The starting design was an antibody Fv modelled against a largely helical surface of a bacterial antibiotic biosynthesis monooxygenase.

Target sequence: MQQLTIIATLVAKPGKSEALGQALLALVPPSRAEEGCINYDLHHSLSDANTWVVYENWVSKAALEYHFATPHFQAFSQQLGDLIDGSVGLQELQMVSSKA

Starting design: VH: EVQLVQSGAEVKKPGSSVKVSCKASGYSISSHEMSWVRQAPGQGLEWMGEIWPIIGRLYYAQKFQGRVTITADESTSTAYMELSSLRSEDTAVYYCARLLRVSSTDGGYWGQGTLVTVSS VL: NFMLTQPHSVSESPGKTVTISCTRSSGSFGYGNVQWYQQRPGSAPTTVIYREDTRSSGVPDRFSGSIDSSSNSASLTISGLKTEDEADYYCQSLDADLEVLVFGGGTKLTVL

Backbone model:
């Protein structure tokens, strides 16, 4: 129905930032290939070497739910317990300005 | 192989709380959604909420908002559902289930169920 | 929220074909978003069909699923009906806007 914006924040365990970045990089191409994916852009924080952020837009909430069910996301999520402290910080947003 | 094994039946008084456990084996409990579904005697299935710990997702059905608390403990591979302010209408079999929200690669899994009886 | 409406009961003779409907009151079954569960008396439910038409492991190929977009309805079809198929059947879909799972009211299948 409506486009959904996601800001996903991941904080690596001490010594795991490079491994987390590599796992996230591997997730980018198959996520971008999903029909409902508008963008899937991995960022590394300039102020905290352990912080990674994915800026995502999906054509709908249902497209995001599909993404979570894919084999590539499921495999990625099984690695996270060894890579991050706590859980993913997931912000769901509605874009209220027009797209440039 | 995925298995979900739940705690035993409970008898509770109105106004009290119940906490049902669901021990998962065969996968990391943090890495998948875990839903809680109940079934009152002679009635259908009613979704209560779900948790996906590593992704940081936690949802409650509106009917149970404020009375249900769903948690998970990765170290013991156990999920929990706590329902407070119990009433006789809360008498039901409570299931944990790894359910499919949208298209998925597997068919999901159900615990054996936990009967909770609320009576004075 | 939307509702999923199923017939309360259906019955059919062994060897015949039965179809159980599940009509969604609003929104669509996008991405094949319907699952079917079987529950025998005294047992936990088990998944028989997920993702519209995919059989769970160990489910016979006489079970099939489909969606009809024009009627906004999903169907579970059981051909070659056996007495062991006698059970309650529930459809389930996602309300993506509210992030809740919705179950149909259930259909009691009787094999006579």
């Amino acid at each position: 129905m409506q486009q959904l914006t996601i800001i996903a924040t991941l904080v690596a365990k001490p010594g795991k930032s490079e491994a987390l970045g590599q796992a996230l990089l591997a997730l980018v191409p198959p996520s971008r290939a999903e029909e409902g994916c508008i963008n899937y852009d991995l960022h590394h924080s300039l102020s905290d070497a352990n912080t990674w952020v994915v800026y995502e837009n999906w054509v709908s909430k249902a497209a995001l739910e599909y993404h979570f069910a894919t084999p590539h996301f499921q495999a990625f999520s099984q690695q996270l317990g060894d890579l991050i402290d706590g859980s993913v910080g997931l912000q769901e947003l509605q874009m209220v300005s027009s797209k440039a | 192989e995925v298995q979900l094994v739940q705690s035993g039946a409970e008898v509770k008084k109105p106004g009290s709380s119940v906490k049902v456990s669901c021990k998962a084996s065969g996968y990391s409990i943090s890495s998948h959604e875990m839903s809680w579904v109940r079934q009152a005697p002679g009635q259908g299935l009613e979704w209560m909420g779900e948790i996906w710990p590593i992704i940081g997702r936690l949802y409650y059905a509106q009917k149970f908002q404020g009375r249900v608390t769903i948690t998970a403990d990765e170290s013991t591979s156990t999920a929990y559902m706590e329902l407070s302010s119990l009433r006789s209408e809360d008498t039901a079999v409570y299931y944990c289930a790894r359910l499919l929200r949208v298209s998925s690669t597997d068919g999901g899994y159900w615990g054996q169920g936990t009967l909770v009886t609320v009576s004075s | 929220n939307f509702m999923l409406t199923q017939p309360h009961s259906v019955s059919e003779s062994p060897g015949k074909t039965v179809t159980i409907s599940c009509t969604r009151s609003s929104g669509s079954f996008g991405y094949g978003n319907v699952q079917w569960y079987q529950q025998r008396p005294g047992s936990a439910p088990t998944t028989v069909i997920y993702r519209e038409d995919t059989r769970s492991s160990g489910v016979p190929d006489r079970f099939s699923g489909s969606i009809d977009s024009s009627s906004n309805s999903a169907s579970l079809t059981i051909s070659g009906l056996k007495t062991e198929d006698e059970a309650d059947y529930y459809c389930q879909s996602l309300d993506a806007d509210l992030e809740v799972l919705v179950f149909g009211g259930g259909t009691k299948l009787t094999v006579l």

All structures and effects on binding described here were computed, and none was tested by experiment. Residues are numbered sequentially along each chain, not by an antibody scheme.

CDR-H2 covered a hydrophobic patch. VH Trp52 lay against target Phe68 and Phe73, VH Ile55 against Phe73, and VH Ile54 against target Leu80 and Ile84. Nearby, VH Arg57 and Arg101 formed salt bridges with target Glu65, while the VL loops met the target helix running from Lys61 to Tyr66. Each mutant was made from, and compared with, the best design up to that point, called the working design.

## VH position 58

With threonine in place of VH Leu58, predicted binding was reduced. This CDR-H2 leucine had no consistent contact with the target, and the mutant could not be placed reliably, so the contacts offered no explanation.

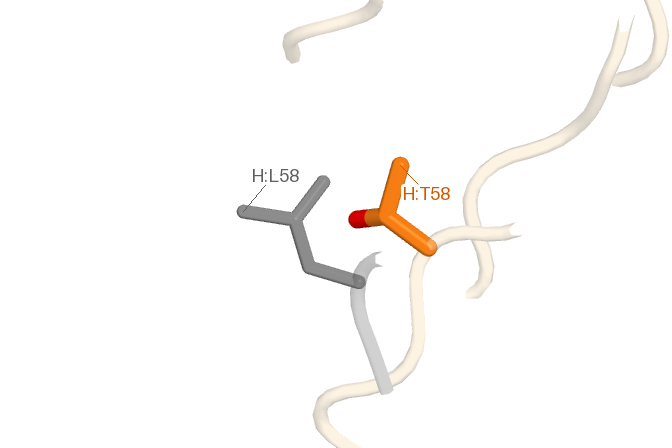
Threonine in place of VH Leu58, with no target residue near enough to draw; close-ups show old side chains in gray, new ones in orange and target residues in blue. The close-ups each come from a single predicted structure, whose polar contacts are dashed; a bond that most other predictions lack is treated as absent in the text.

## VH positions 32 and 52

A mutant with tyrosine in place of VH His32 and asparagine in place of VH Trp52 scored below the working design. The histidine had only grazed target Gln74 and Gln78, whereas the tryptophan had covered target Phe68 and Phe73. A small, polar asparagine would probably cover those rings poorly, but the new pose was uncertain and neither swap was tested alone.

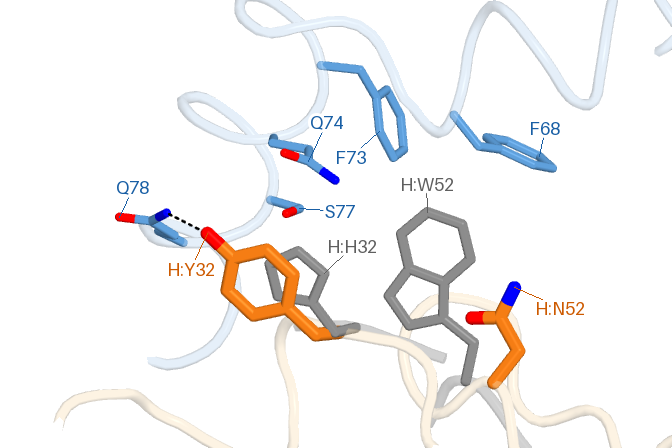
Tyrosine in place of VH His32 and asparagine in place of VH Trp52, with target Phe68, Phe73, Gln74, Ser77 and Gln78.

## VH position 31 and VL position 31

Histidine in place of VH Ser31, together with glutamine in place of VL Tyr31, decreased predicted affinity. The serine had made a backbone hydrogen bond to target Ser77, and the tyrosine had rested on target Ala62, Ala63 and Tyr66. No dependable pose emerged, and either swap could have been responsible.

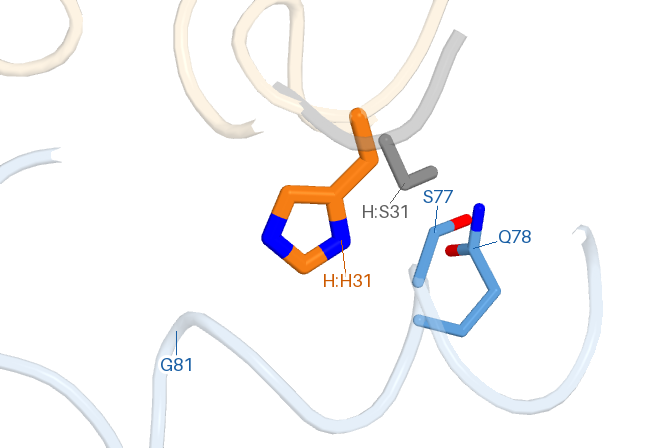
Histidine in place of VH Ser31, beside target Ser77, Gln78 and Gly81.

## VH position 54

Arginine in place of VH Ile54 was inferior by the score. The isoleucine had nestled against target Leu80 and Ile84 while its backbone hydrogen-bonded to that of target Val88. The mutant's position was unresolved, but bringing a charge into this nonpolar site would plausibly carry a desolvation cost.

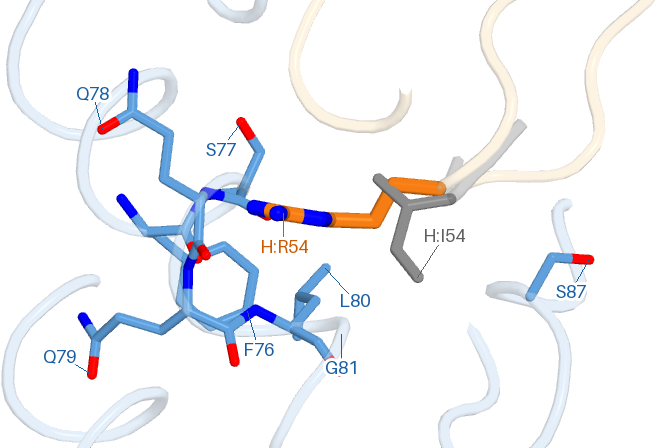
Arginine in place of VH Ile54, overlaid on the earlier design's pose, with target Phe76 to Gly81 and Ser87.

## VH position 102

With isoleucine in place of VH Val102, predicted binding was improved. The CDR-H3 valine had touched target Tyr66, and isoleucine kept that contact while also reaching target Glu65. Its extra carbon probably filled space along the helix. This mutant became the working design.

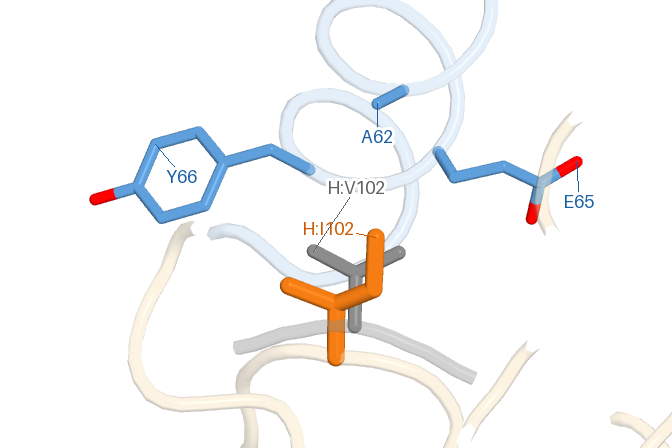
Isoleucine in place of VH Val102, with target Ala62, Glu65 and Tyr66.

## VH position 56

Phenylalanine in place of VH Gly56 decreased predicted affinity. Glycine had brushed target Ser87, and the large ring made only marginal contact with Ser87 and Val88. VH Ile55 also shifted from target Phe73 to Phe68, suggesting that the swap disturbed CDR-H2 for little return.

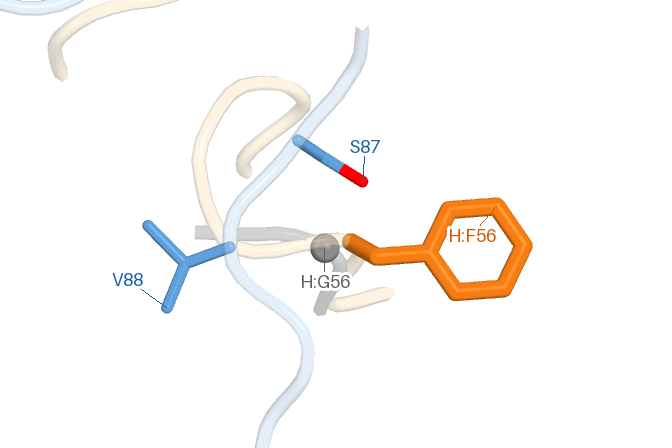
Phenylalanine in place of VH Gly56, near target Ser87 and Val88.

## VL position 31

The mutant carrying serine in place of VL Tyr31 scored below the working design. The CDR-L1 tyrosine had lain against target Ala62 and Tyr66, but serine held no lasting contact, and VL Glu99 also lost its packing against target Lys61. Serine appeared too short to reach the helix.

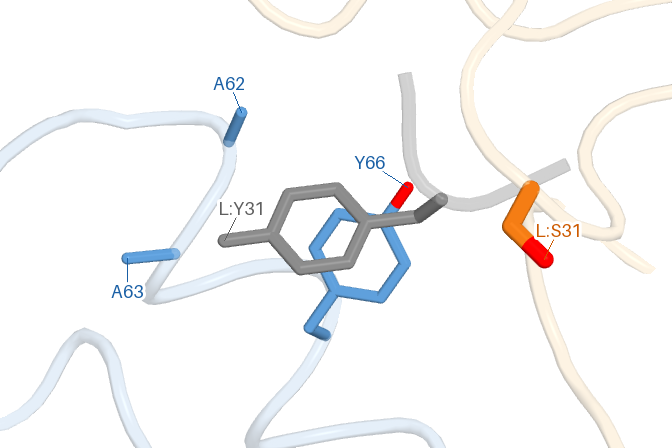
Serine in place of VL Tyr31, with target Ala62, Ala63 and Tyr66.

## VH position 31

Aspartate in place of VH Ser31 reduced predicted binding. In the working design, this CDR-H1 serine made its backbone hydrogen bond to target Ser77 and leaned on target Gln78. Aspartate only skimmed both, perhaps because a carboxylate is poorly accommodated against these uncharged residues.

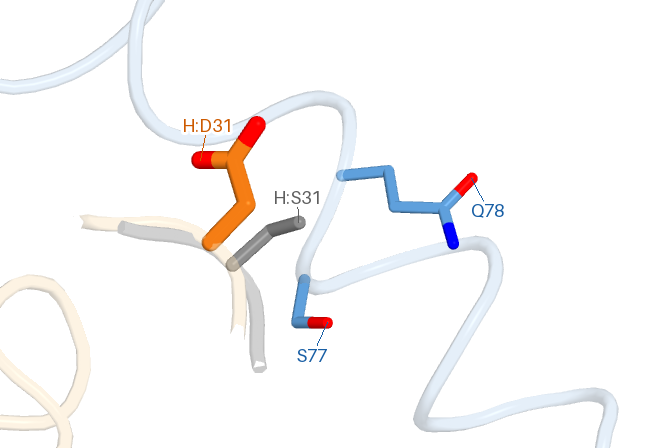
Aspartate in place of VH Ser31, beside target Ser77 and Gln78.

## VH position 56 and VL position 96

With leucine in place of VH Gly56 and tyrosine in place of VL Ala96, predicted affinity decreased sharply. The glycine had been at the fringe of target Ser87, and the CDR-L3 alanine had sat against target Ala62. Both swaps added bulk, so crowding was a possible cause, but the complex could not be modelled with confidence and their effects were not separated.

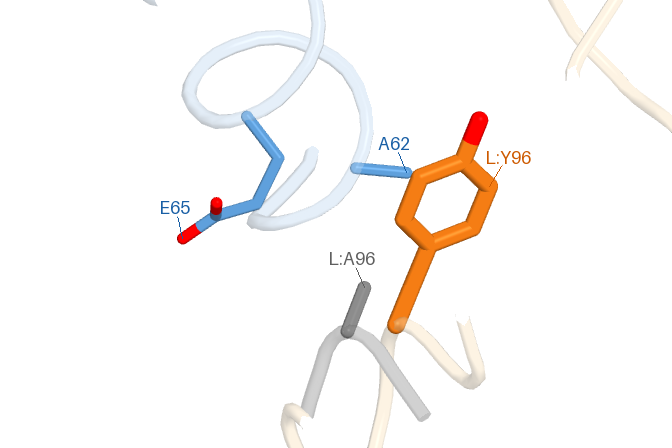
Tyrosine in place of VL Ala96, with target Ala62 and Glu65.

## VH positions 59 and 103

Combining glycine in place of VH Tyr59 with phenylalanine in place of VH Ser103 gave a mutant that was inferior by the score. Phenylalanine kept the serine's contact with target Tyr66 and added target Ala69, while neither residue at VH position 59 steadily engaged the target. The contacts did not account for the result, although removing the tyrosine may have loosened CDR-H2.

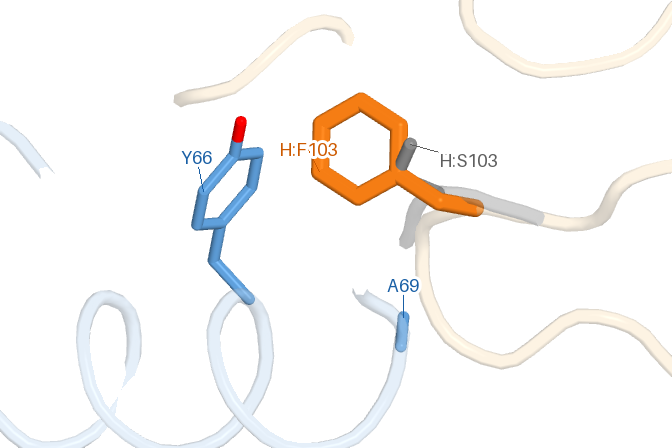
Phenylalanine in place of VH Ser103, with target Tyr66 and Ala69.

## VH position 52

Tyrosine in place of VH Trp52 scored below the working design. It retained target Phe73 and gained a hydrogen bond to target Ser77, but lost the tryptophan's contact with target Phe68, which VH Ile55 now touched. The broad indole ring seemed to be worth more here than an added polar bond.

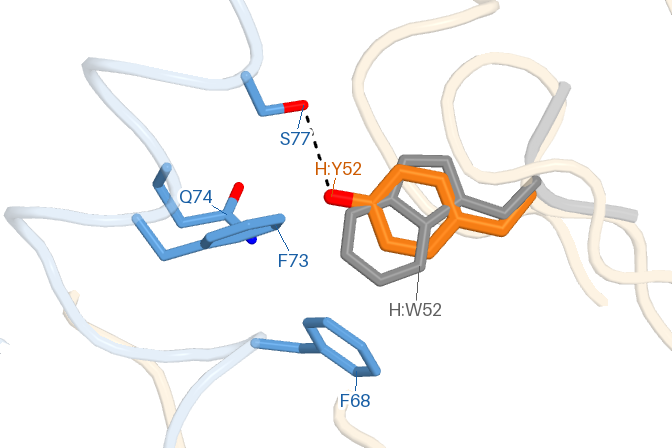
Tyrosine in place of VH Trp52, among target Phe68, Phe73, Gln74 and Ser77.

## VH position 103

When arginine stood in place of VH Ser103, predicted binding was reduced. Both residues lay against target Tyr66, so the contacts left the difference unexplained. The longer, charged side chain found no new partner.

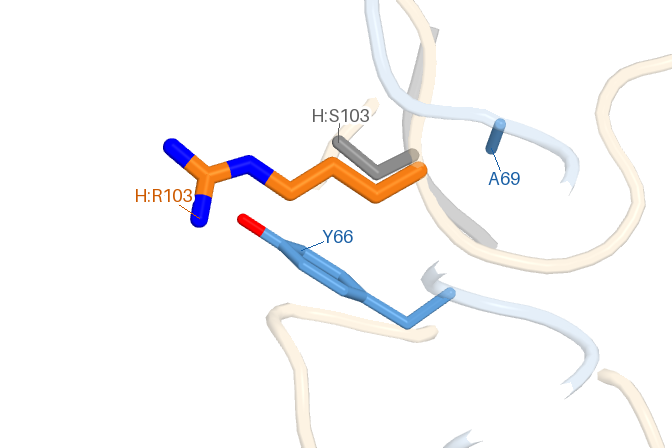
Arginine in place of VH Ser103, near target Tyr66 and Ala69.

## VH positions 55 and 102

Leucine in place of both VH Ile55 and VH Ile102 increased predicted affinity. Where Ile55 had met only target Phe73, Leu55 also reached target Phe68 and Val88. VH Leu102 kept the existing contacts with target Glu65 and Tyr66. Fuller coverage of the hydrophobic patch was a plausible reason, but neither swap was isolated. Both passed into the working design.

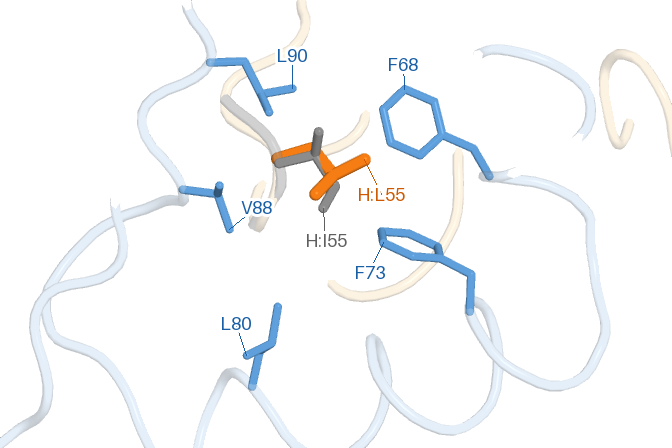
Leucine in place of VH Ile55, with target Phe68, Phe73, Leu80, Val88 and Leu90.

## VL position 99

A mutant with tryptophan in place of VL Glu99 scored far below the working design. The glutamate had formed a salt bridge with target Lys61, despite lying near the like charges of target Glu65 and Glu92. No trustworthy pose was obtained with tryptophan. The lost ion pair, the added bulk or both may have been responsible.

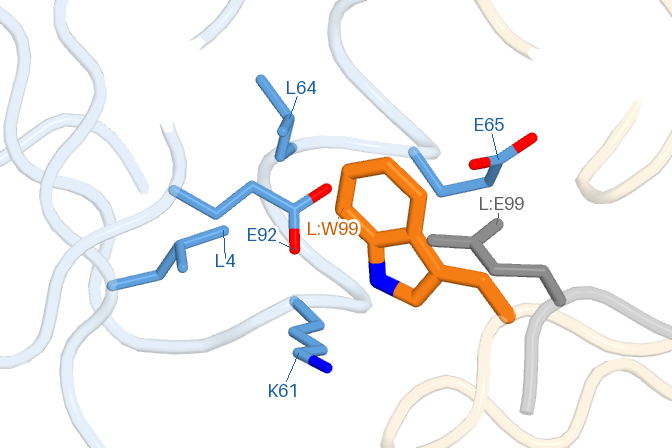
Tryptophan in place of VL Glu99, with target Leu4, Lys61, Leu64, Glu65 and Glu92.

## Tryptophan at VL position 94

Tryptophan in place of VL Leu94 was superior by the score and was carried forward. The CDR-L3 leucine had contacted target Glu65, whereas the indole spanned both Ala62 and Glu65. This wider coverage apparently outweighed the loss of packing between VH Arg57 and target Phe68, and between VH Leu102 and target Glu65. VH Ser31 also settled against target Ser77.

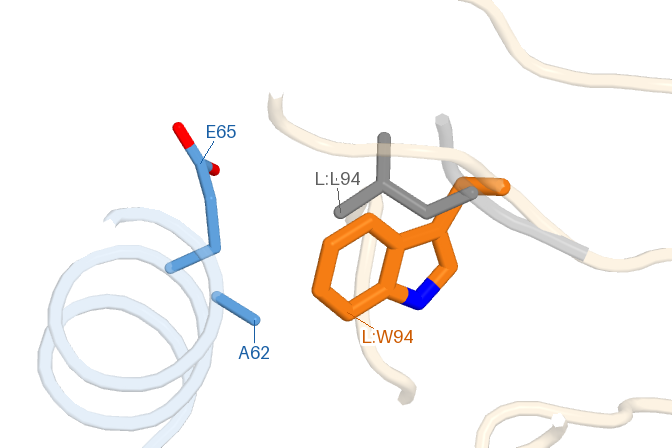
Tryptophan in place of VL Leu94, beside target Ala62 and Glu65.

## Arginine at VL position 94

With arginine in place of VL Trp94, predicted affinity decreased. Arginine stayed against target Glu65 and formed a salt bridge with it, but neither it nor VL Ala96 now rested on target Ala62. VH Thr105 also lost target Pro71, although CDR-H1 gained hydrogen bonds. The new polar interactions seemingly did not repay the lost packing.

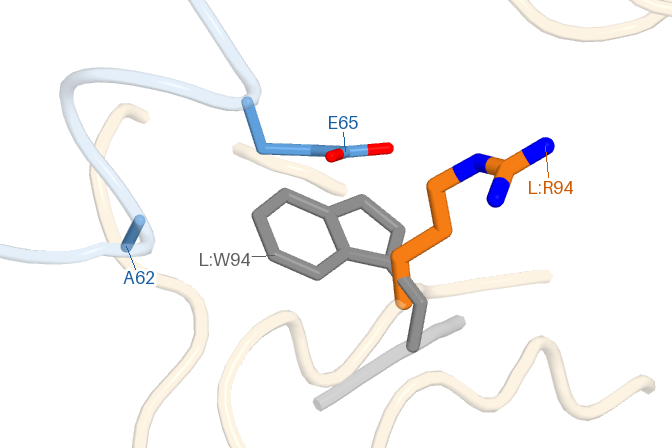
Arginine in place of VL Trp94, beside target Ala62 and Glu65.

## The final design and the target's preferences

The best design of the series was: VH: EVQLVQSGAEVKKPGSSVKVSCKASGYSISSHEMSWVRQAPGQGLEWMGEIWPILGRLYYAQKFQGRVTITADESTSTAYMELSSLRSEDTAVYYCARLLRLSSTDGGYWGQGTLVTVSS VL: NFMLTQPHSVSESPGKTVTISCTRSSGSFGYGNVQWYQQRPGSAPTTVIYREDTRSSGVPDRFSGSIDSSSNSASLTISGLKTEDEADYYCQSWDADLEVLVFGGGTKLTVL

It carried leucine in place of VH Ile55, leucine in place of VH Val102 and tryptophan in place of VL Leu94. It scored far above the starting design, and its interface was modelled with confidence.

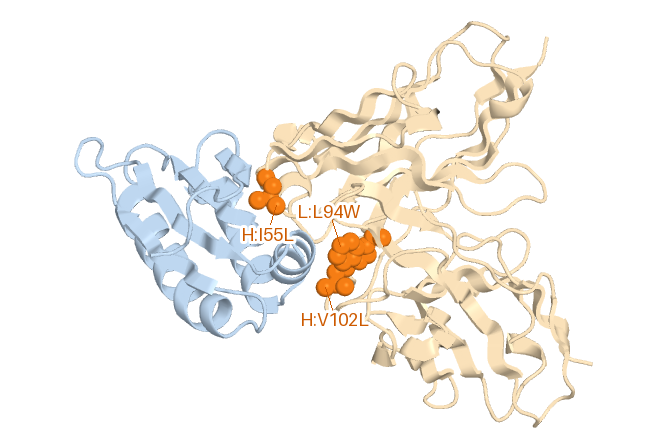
The final complex, with the target in pale blue, the binder in pale orange and side chains that differ from the start as orange spheres.

The predictions favored hydrophobic CDR-H2 side chains over the target patch formed by Phe68, Phe73, Leu80, Ile84, Val88 and Leu90, as supplied by VH Trp52, Ile54 and Leu55. Along the target helix from Lys61 to Tyr66, they favored large aromatics at VL 31 and 94 and an aliphatic residue larger than valine at VH 102. Salt bridges from VL Glu99 to target Lys61 and from VH Arg57 to target Glu65 accompanied this packing, though the arginine was never varied.

The predictions also favored keeping VH Ser31, Gly56 and Ser103 small, and possibly VL Ala96, which was changed only in a double mutant. They argued against charge at VH 54, a bulky neutral residue at VL 99, and trading the tryptophan at VH 52 or VL 94 for an extra hydrogen bond or salt bridge.